Client: How does a small helical binder hold a site that mixes strand backbone, greasy side chains and charges?

Consultant: It has to repay the cost of displacing water from polar groups while fitting the nonpolar surface. The effects I describe, structures and outcomes alike, are computed predictions, plausible but unverified.

Client: The target is a DUF1840 family protein from Gammaproteobacteria: MITFTTPSWSALSYLQQSGEQMLQMMNCNTQTYMADSAQTIKKSTGIIPAEDVATAIALLQQRSRLADEVQQQQDDMQHELAELPAELQEEPLPSASTRAFPLLELLQAAHNAQEPVIWQHST

The starting 65-residue minibinder is: SDEVRNLIYILIYDLSPAQARRLLRELAERYGVEPREFVREAMRAVRRRDREMLLRVLQKYVFGQ

Each candidate mutates the template, the best design so far. Would Arg5Met tighten or loosen the grip?

Consultant: Neither, likely. The start has no reliable modelled pose, and methionine in the binder's first helix finds no lasting contact. The template stays.

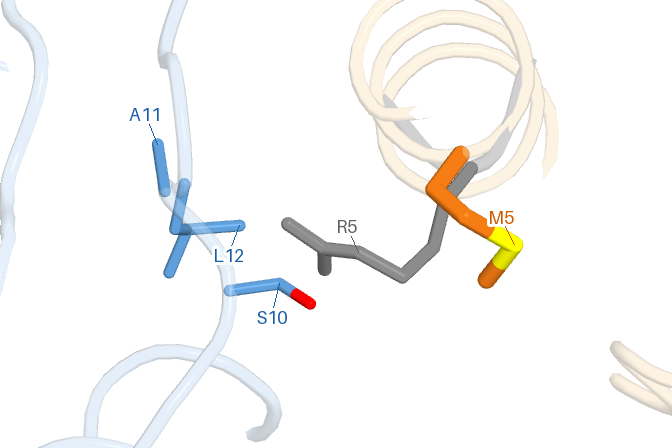
Arg5Met near target Ser10, Ala11 and Leu12, with old side chains gray, new ones orange and target residues blue. Only one of the repeated predictions is pictured each time, with dashes for its possible hydrogen bonds; only those that persist from model to model count as bonds in the text.

Client: Would you expect Asp14Gln to destabilise the complex?

Consultant: No, it is likely stabilised greatly, and this becomes the template. A credible pose appears, with Gln14, in the first helix, hydrogen-bonding to the backbone of target Ser13 and Leu15 and resting against target Tyr14. Its longer, neutral amide can both donate and accept hydrogen bonds, which probably suits exposed backbone.

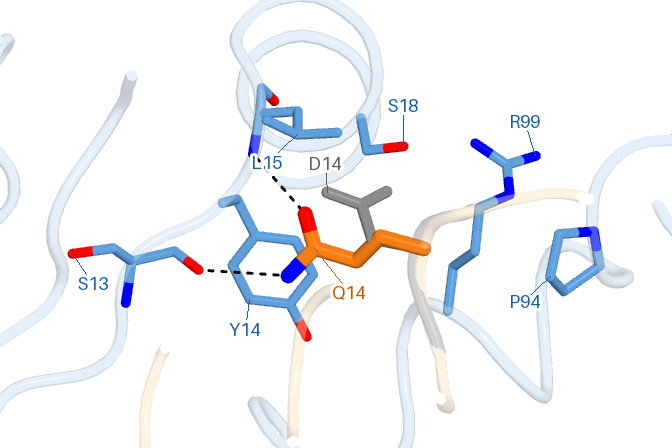
Asp14Gln with target Ser13, Tyr14 and Leu15.

Client: What happens to affinity with Tyr13Phe/Pro17His?

Consultant: Predicted affinity rises, and both are kept. Binder residue 13 still lies against the target's helical Thr98, Phe101 and Pro102, and residue 17, in the second helix, against Glu91. Shedding a hydroxyl may suit that largely nonpolar patch, but neither mutation can be credited alone.

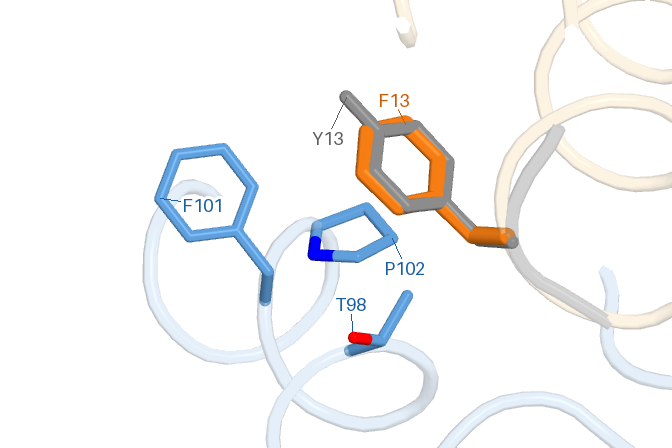
Tyr13Phe with target Thr98, Phe101 and Pro102.

Client: I'm curious whether Asn6Ile/Gln14Arg holds the target more firmly than the template.

Consultant: No, far less firmly in the prediction, with no dependable pose. Binder Asn6 and Gln14 both hydrogen-bonded to the backbone of target Ser13. Isoleucine's side chain cannot, and arginine is bulkier and charged, so either could be responsible.

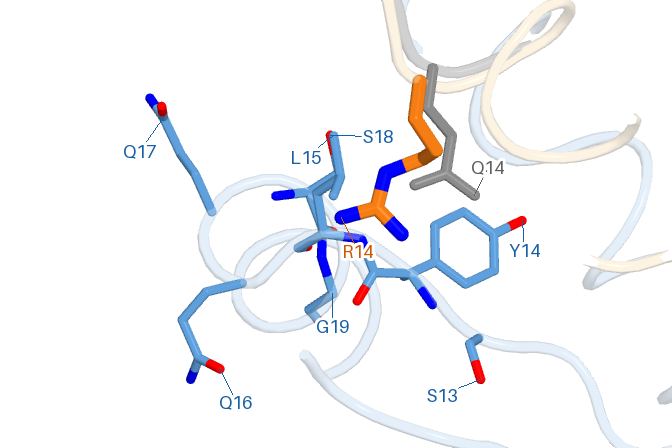
Gln14Arg, laid onto the earlier design's pose, with target Ser13, Tyr14 and Leu15.

Client: Does Lys60Glu improve binding?

Consultant: No, predicted binding is neither better nor worse. Neither residue engages the target from this spot in the fourth helix, which probably explains why reversing the charge matters little. Lys60 stays.

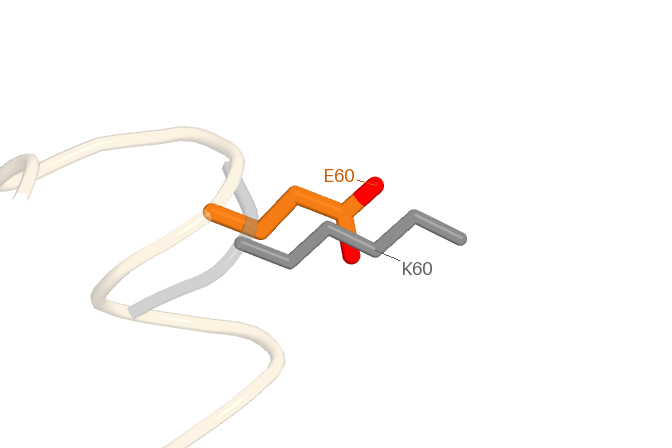
Lys60Glu, with no target residue close enough to draw.

Client: Would Arg51Ile tighten or loosen the grip?

Consultant: Likely loosen it greatly. Arg51, also in the binder's fourth helix, forms a salt bridge with target Glu105. Short, uncharged isoleucine loses that pairing and offers nothing in exchange.

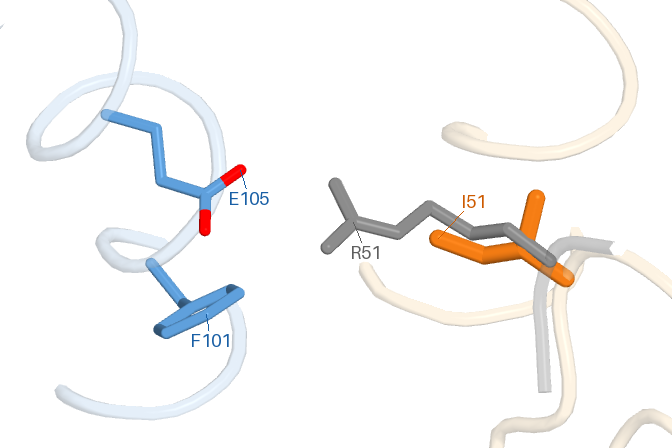
Arg51Ile with target Phe101 and Glu105.

Client: Would Ser16Ile destabilise the complex?

Consultant: Yes, severely, the prediction says. This binder loop residue touches target Leu93, and isoleucine adds Glu91. Binder Asn6 and His17 also gain contacts, while Ile10 leaves target Leu15. Perhaps the branched side chain shifts the binder's seating; extra contact need not mean better fit.

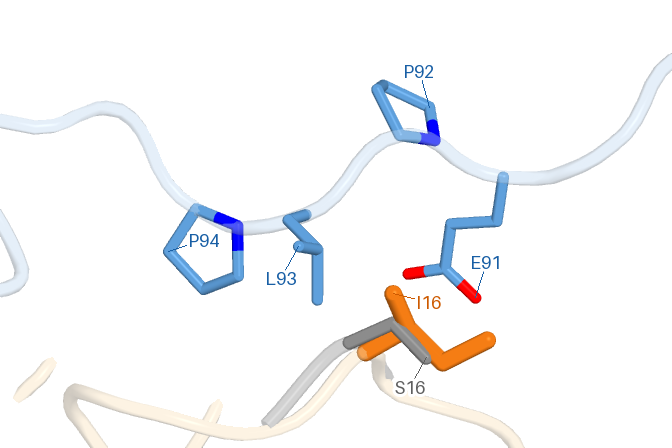
Ser16Ile with target Glu91 through Pro94.

Client: How does affinity respond to Tyr9Trp?

Consultant: Predicted affinity falls sharply. Both rings sit against target Leu12 and Pro102 from the first helix, so the contacts don't explain it. Tryptophan may simply be too bulky.

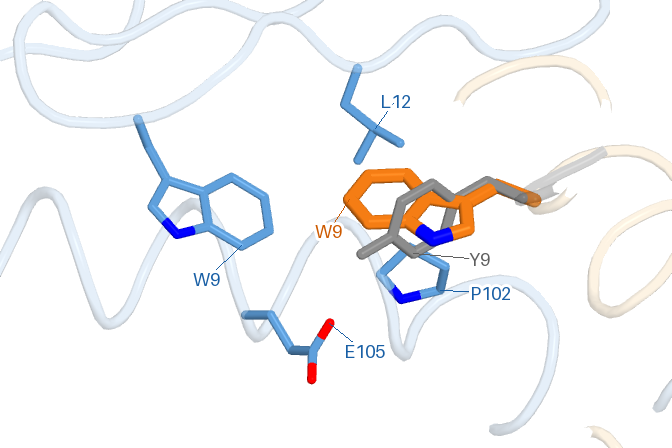
Tyr9Trp with target Trp9, Leu12, Pro102 and Glu105.

Client: Does Phe13Leu/Leu15Phe leave the target more firmly bound?

Consultant: No, much less firmly as modelled, and the pose becomes uncertain. Binder Phe13 covered target Thr98, Phe101 and Pro102, while the binder's loop Leu15 only grazed target Leu15 and Pro94. Losing one ring or accommodating the other could be the problem.

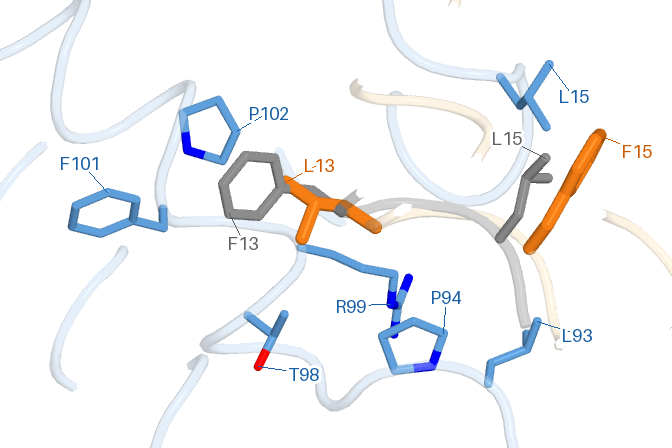
Phe13Leu/Leu15Phe with target Leu15, Pro94, Thr98, Phe101 and Pro102.

Client: Is Ile10Val an improvement?

Consultant: No, a large predicted regression. Valine, in the first helix, still meets target Leu15, and binder Gln14 now packs there too. The contacts give no clear cause, though one fewer carbon may leave a gap.

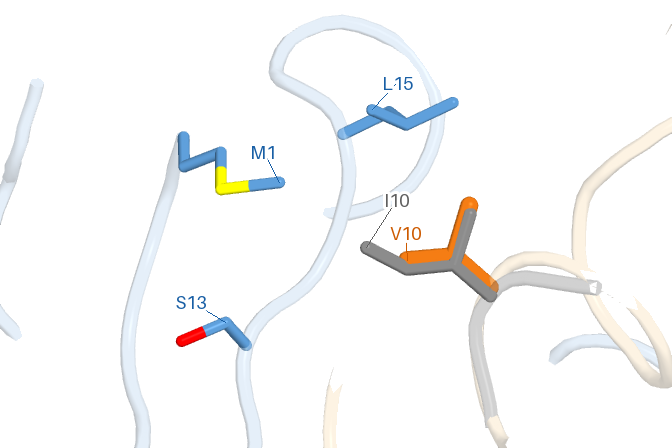
Ile10Val with target Met1, Ser13 and Leu15.

Client: Would Tyr9Trp/His17Asn tighten the grip or loosen it?

Consultant: Likely loosen it considerably. The binder's tryptophan adds target Trp9 to Leu12 and Pro102, and residue 17 trades packing on Glu91 for a backbone hydrogen bond. Tyr9Trp alone already fares badly, so this says little about His17Asn.

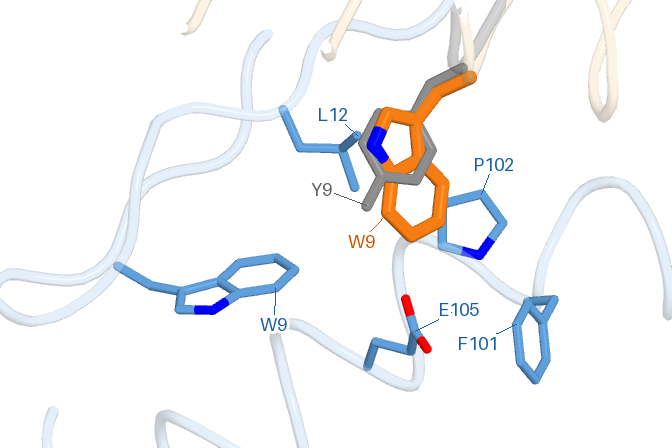
Tyr9Trp with target Trp9, Leu12 and Pro102.

Client: Should I expect Arg5Lys/Gln14Arg to destabilise the complex?

Consultant: Yes, it is likely much less stable, with no trustworthy pose. Binder Arg5 lay against target Ser10 and bonded to the backbone of Ala11, while Gln14 held the backbone nearby. Both candidates carrying Gln14Arg lose the pose, which casts suspicion on it without isolating it.

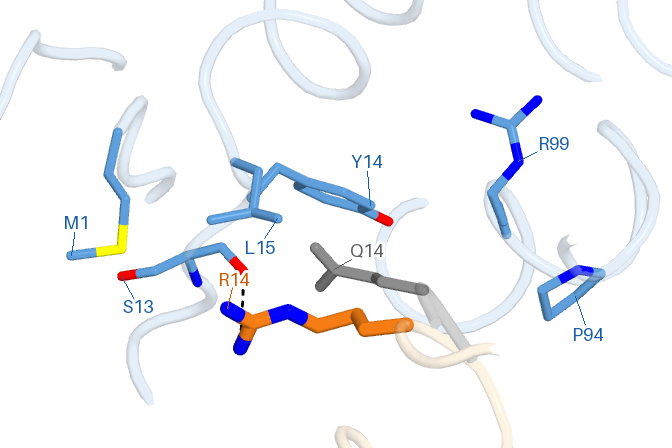
Gln14Arg with target Ser13, Tyr14 and Leu15.

Client: What happens to affinity when Tyr9Asn is introduced?

Consultant: Predicted affinity rises, making this the template. Asparagine keeps the contacts with target Leu12 and Pro102, and binder Arg5 gains a hydrogen bond to target Ser10. Since asparagine outdoes tyrosine, and tyrosine outdoes tryptophan, I infer that space here is limited.

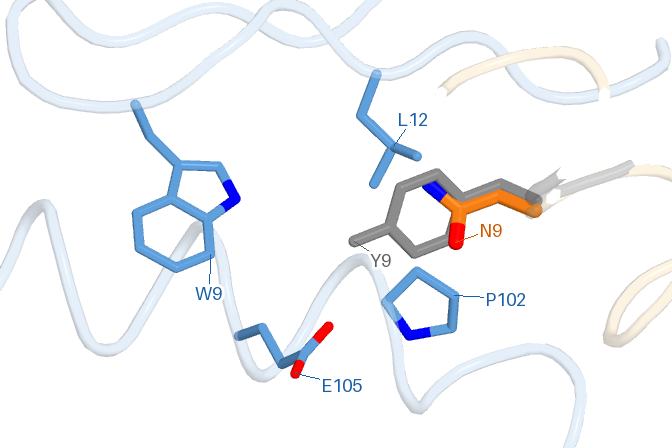
Tyr9Asn with target Trp9, Leu12, Pro102 and Glu105.

Client: Would Asp2Val/Asn9Tyr hold the target more firmly?

Consultant: No, far less firmly, by prediction. Valine loses binder Asp2's faint touch on target Ser10. Tyrosine retains Leu12 and Pro102, but binder Arg5 switches its hydrogen bond from Ser10 to Ala11's backbone. Undoing the previous gain probably accounts for some of the loss, and Asp2Val may add to it.

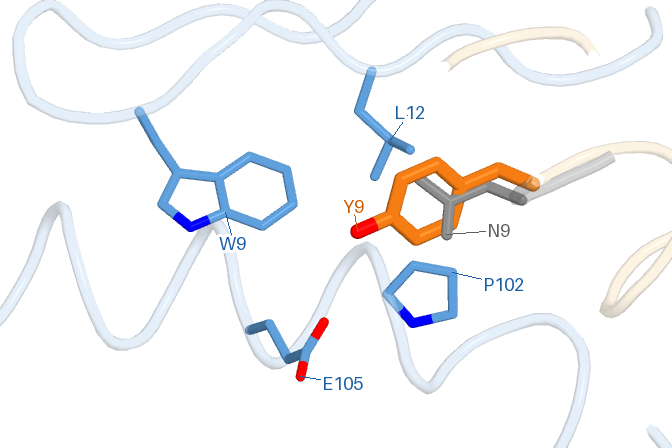
Asn9Tyr with target Trp9, Leu12, Pro102 and Glu105.

Client: Does Asn6Leu represent an improvement?

Consultant: No, a predicted regression. Leucine packs against target Met1 and Ser13 but gives up the hydrogen bond to Ser13's backbone, and binder Asn9 loses target Pro102. Greasy contact seems a poor substitute for a polar partner on this strand.

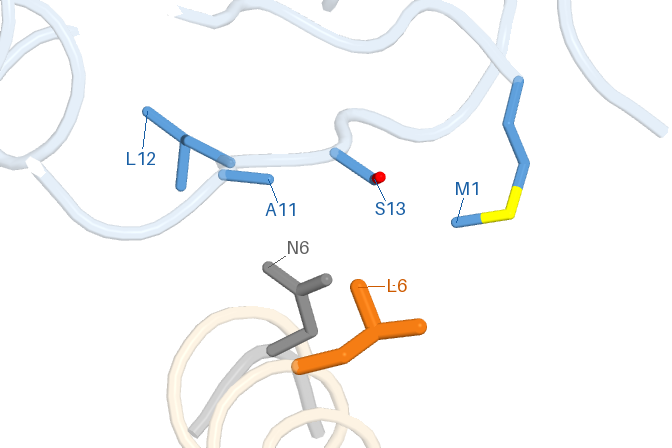
Asn6Leu with target Met1, Ala11, Leu12 and Ser13.

Client: Would Leu15Met tighten or loosen the grip?

Consultant: Probably neither. Methionine settles against target Leu15, where the binder's leucine only brushed that residue and Pro94. A similarly sized nonpolar side chain appears tolerated, and the template keeps leucine.

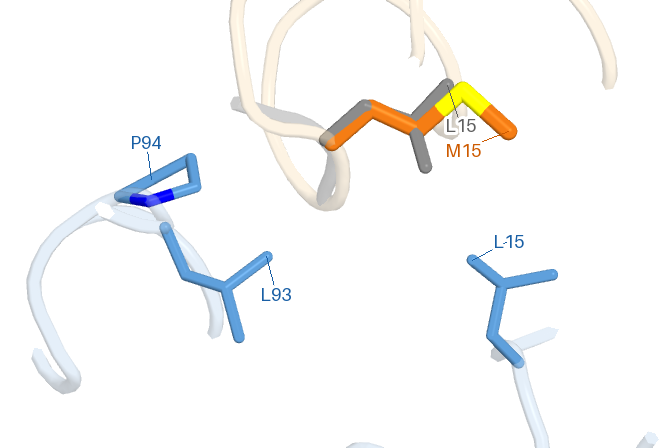
Leu15Met with target Leu15, Leu93 and Pro94.

Client: Would you expect Gln14Asn to destabilise the complex?

Consultant: Yes, it is likely destabilised. Asparagine still touches target Tyr14 but loses the backbone hydrogen bonds to Ser13 and Leu15. Binder Arg5, Asn9 and Ser16 also lose packing. The same amide, one carbon shorter, apparently cannot reach.

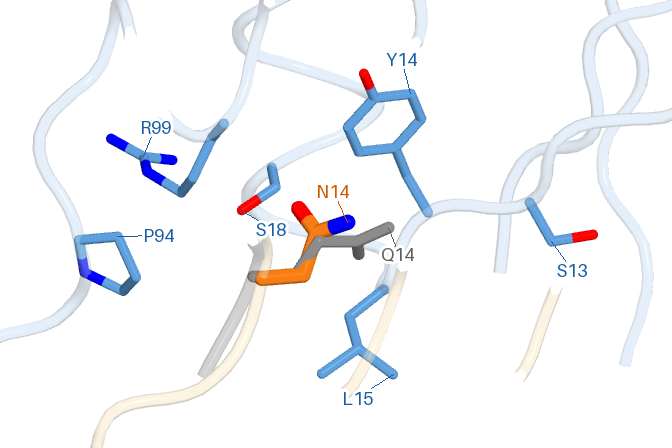
Gln14Asn with target Ser13, Tyr14 and Leu15.

Client: Which design is best overall?

Consultant: The one carrying Tyr9Asn/Tyr13Phe/Asp14Gln/Pro17His, predicted to bind far better than the start, with a confidently modelled interface: SDEVRNLINILIFQLSHAQARRLLRELAERYGVEPREFVREAMRAVRRRDREMLLRVLQKYVFGQ

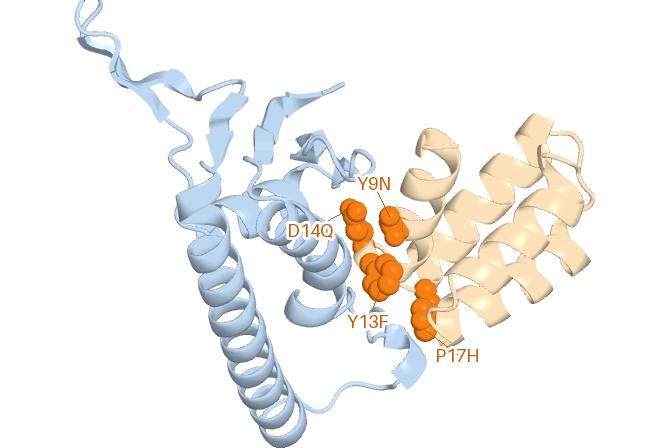
The final complex, with target pale blue, binder pale orange and side chains that differ from the start as orange spheres.

Client: So what does this target want?

Consultant: The predictions favor amides that reach its backbone: binder Gln14 for target Ser13 and Leu15, and binder Asn6 for Ser13. They favor compact Asn9 beside target Leu12 and Pro102, isoleucine over valine at binder position 10, and positive Arg51 opposite target Glu105. Binder Phe13 covers target Thr98, Phe101 and Pro102, though its contribution is never isolated.

Around these, binder Arg5 bonds to target Ser10, Arg49 leans on Thr98, small Ser16 fits against Glu91 and Leu93, and Ala18's backbone bonds to Glu91. The predictions argue against large rings at binder position 9, isoleucine at 16, a shorter side chain or probably arginine at 14, and trading the polar contacts at 6 or 51 for hydrocarbon.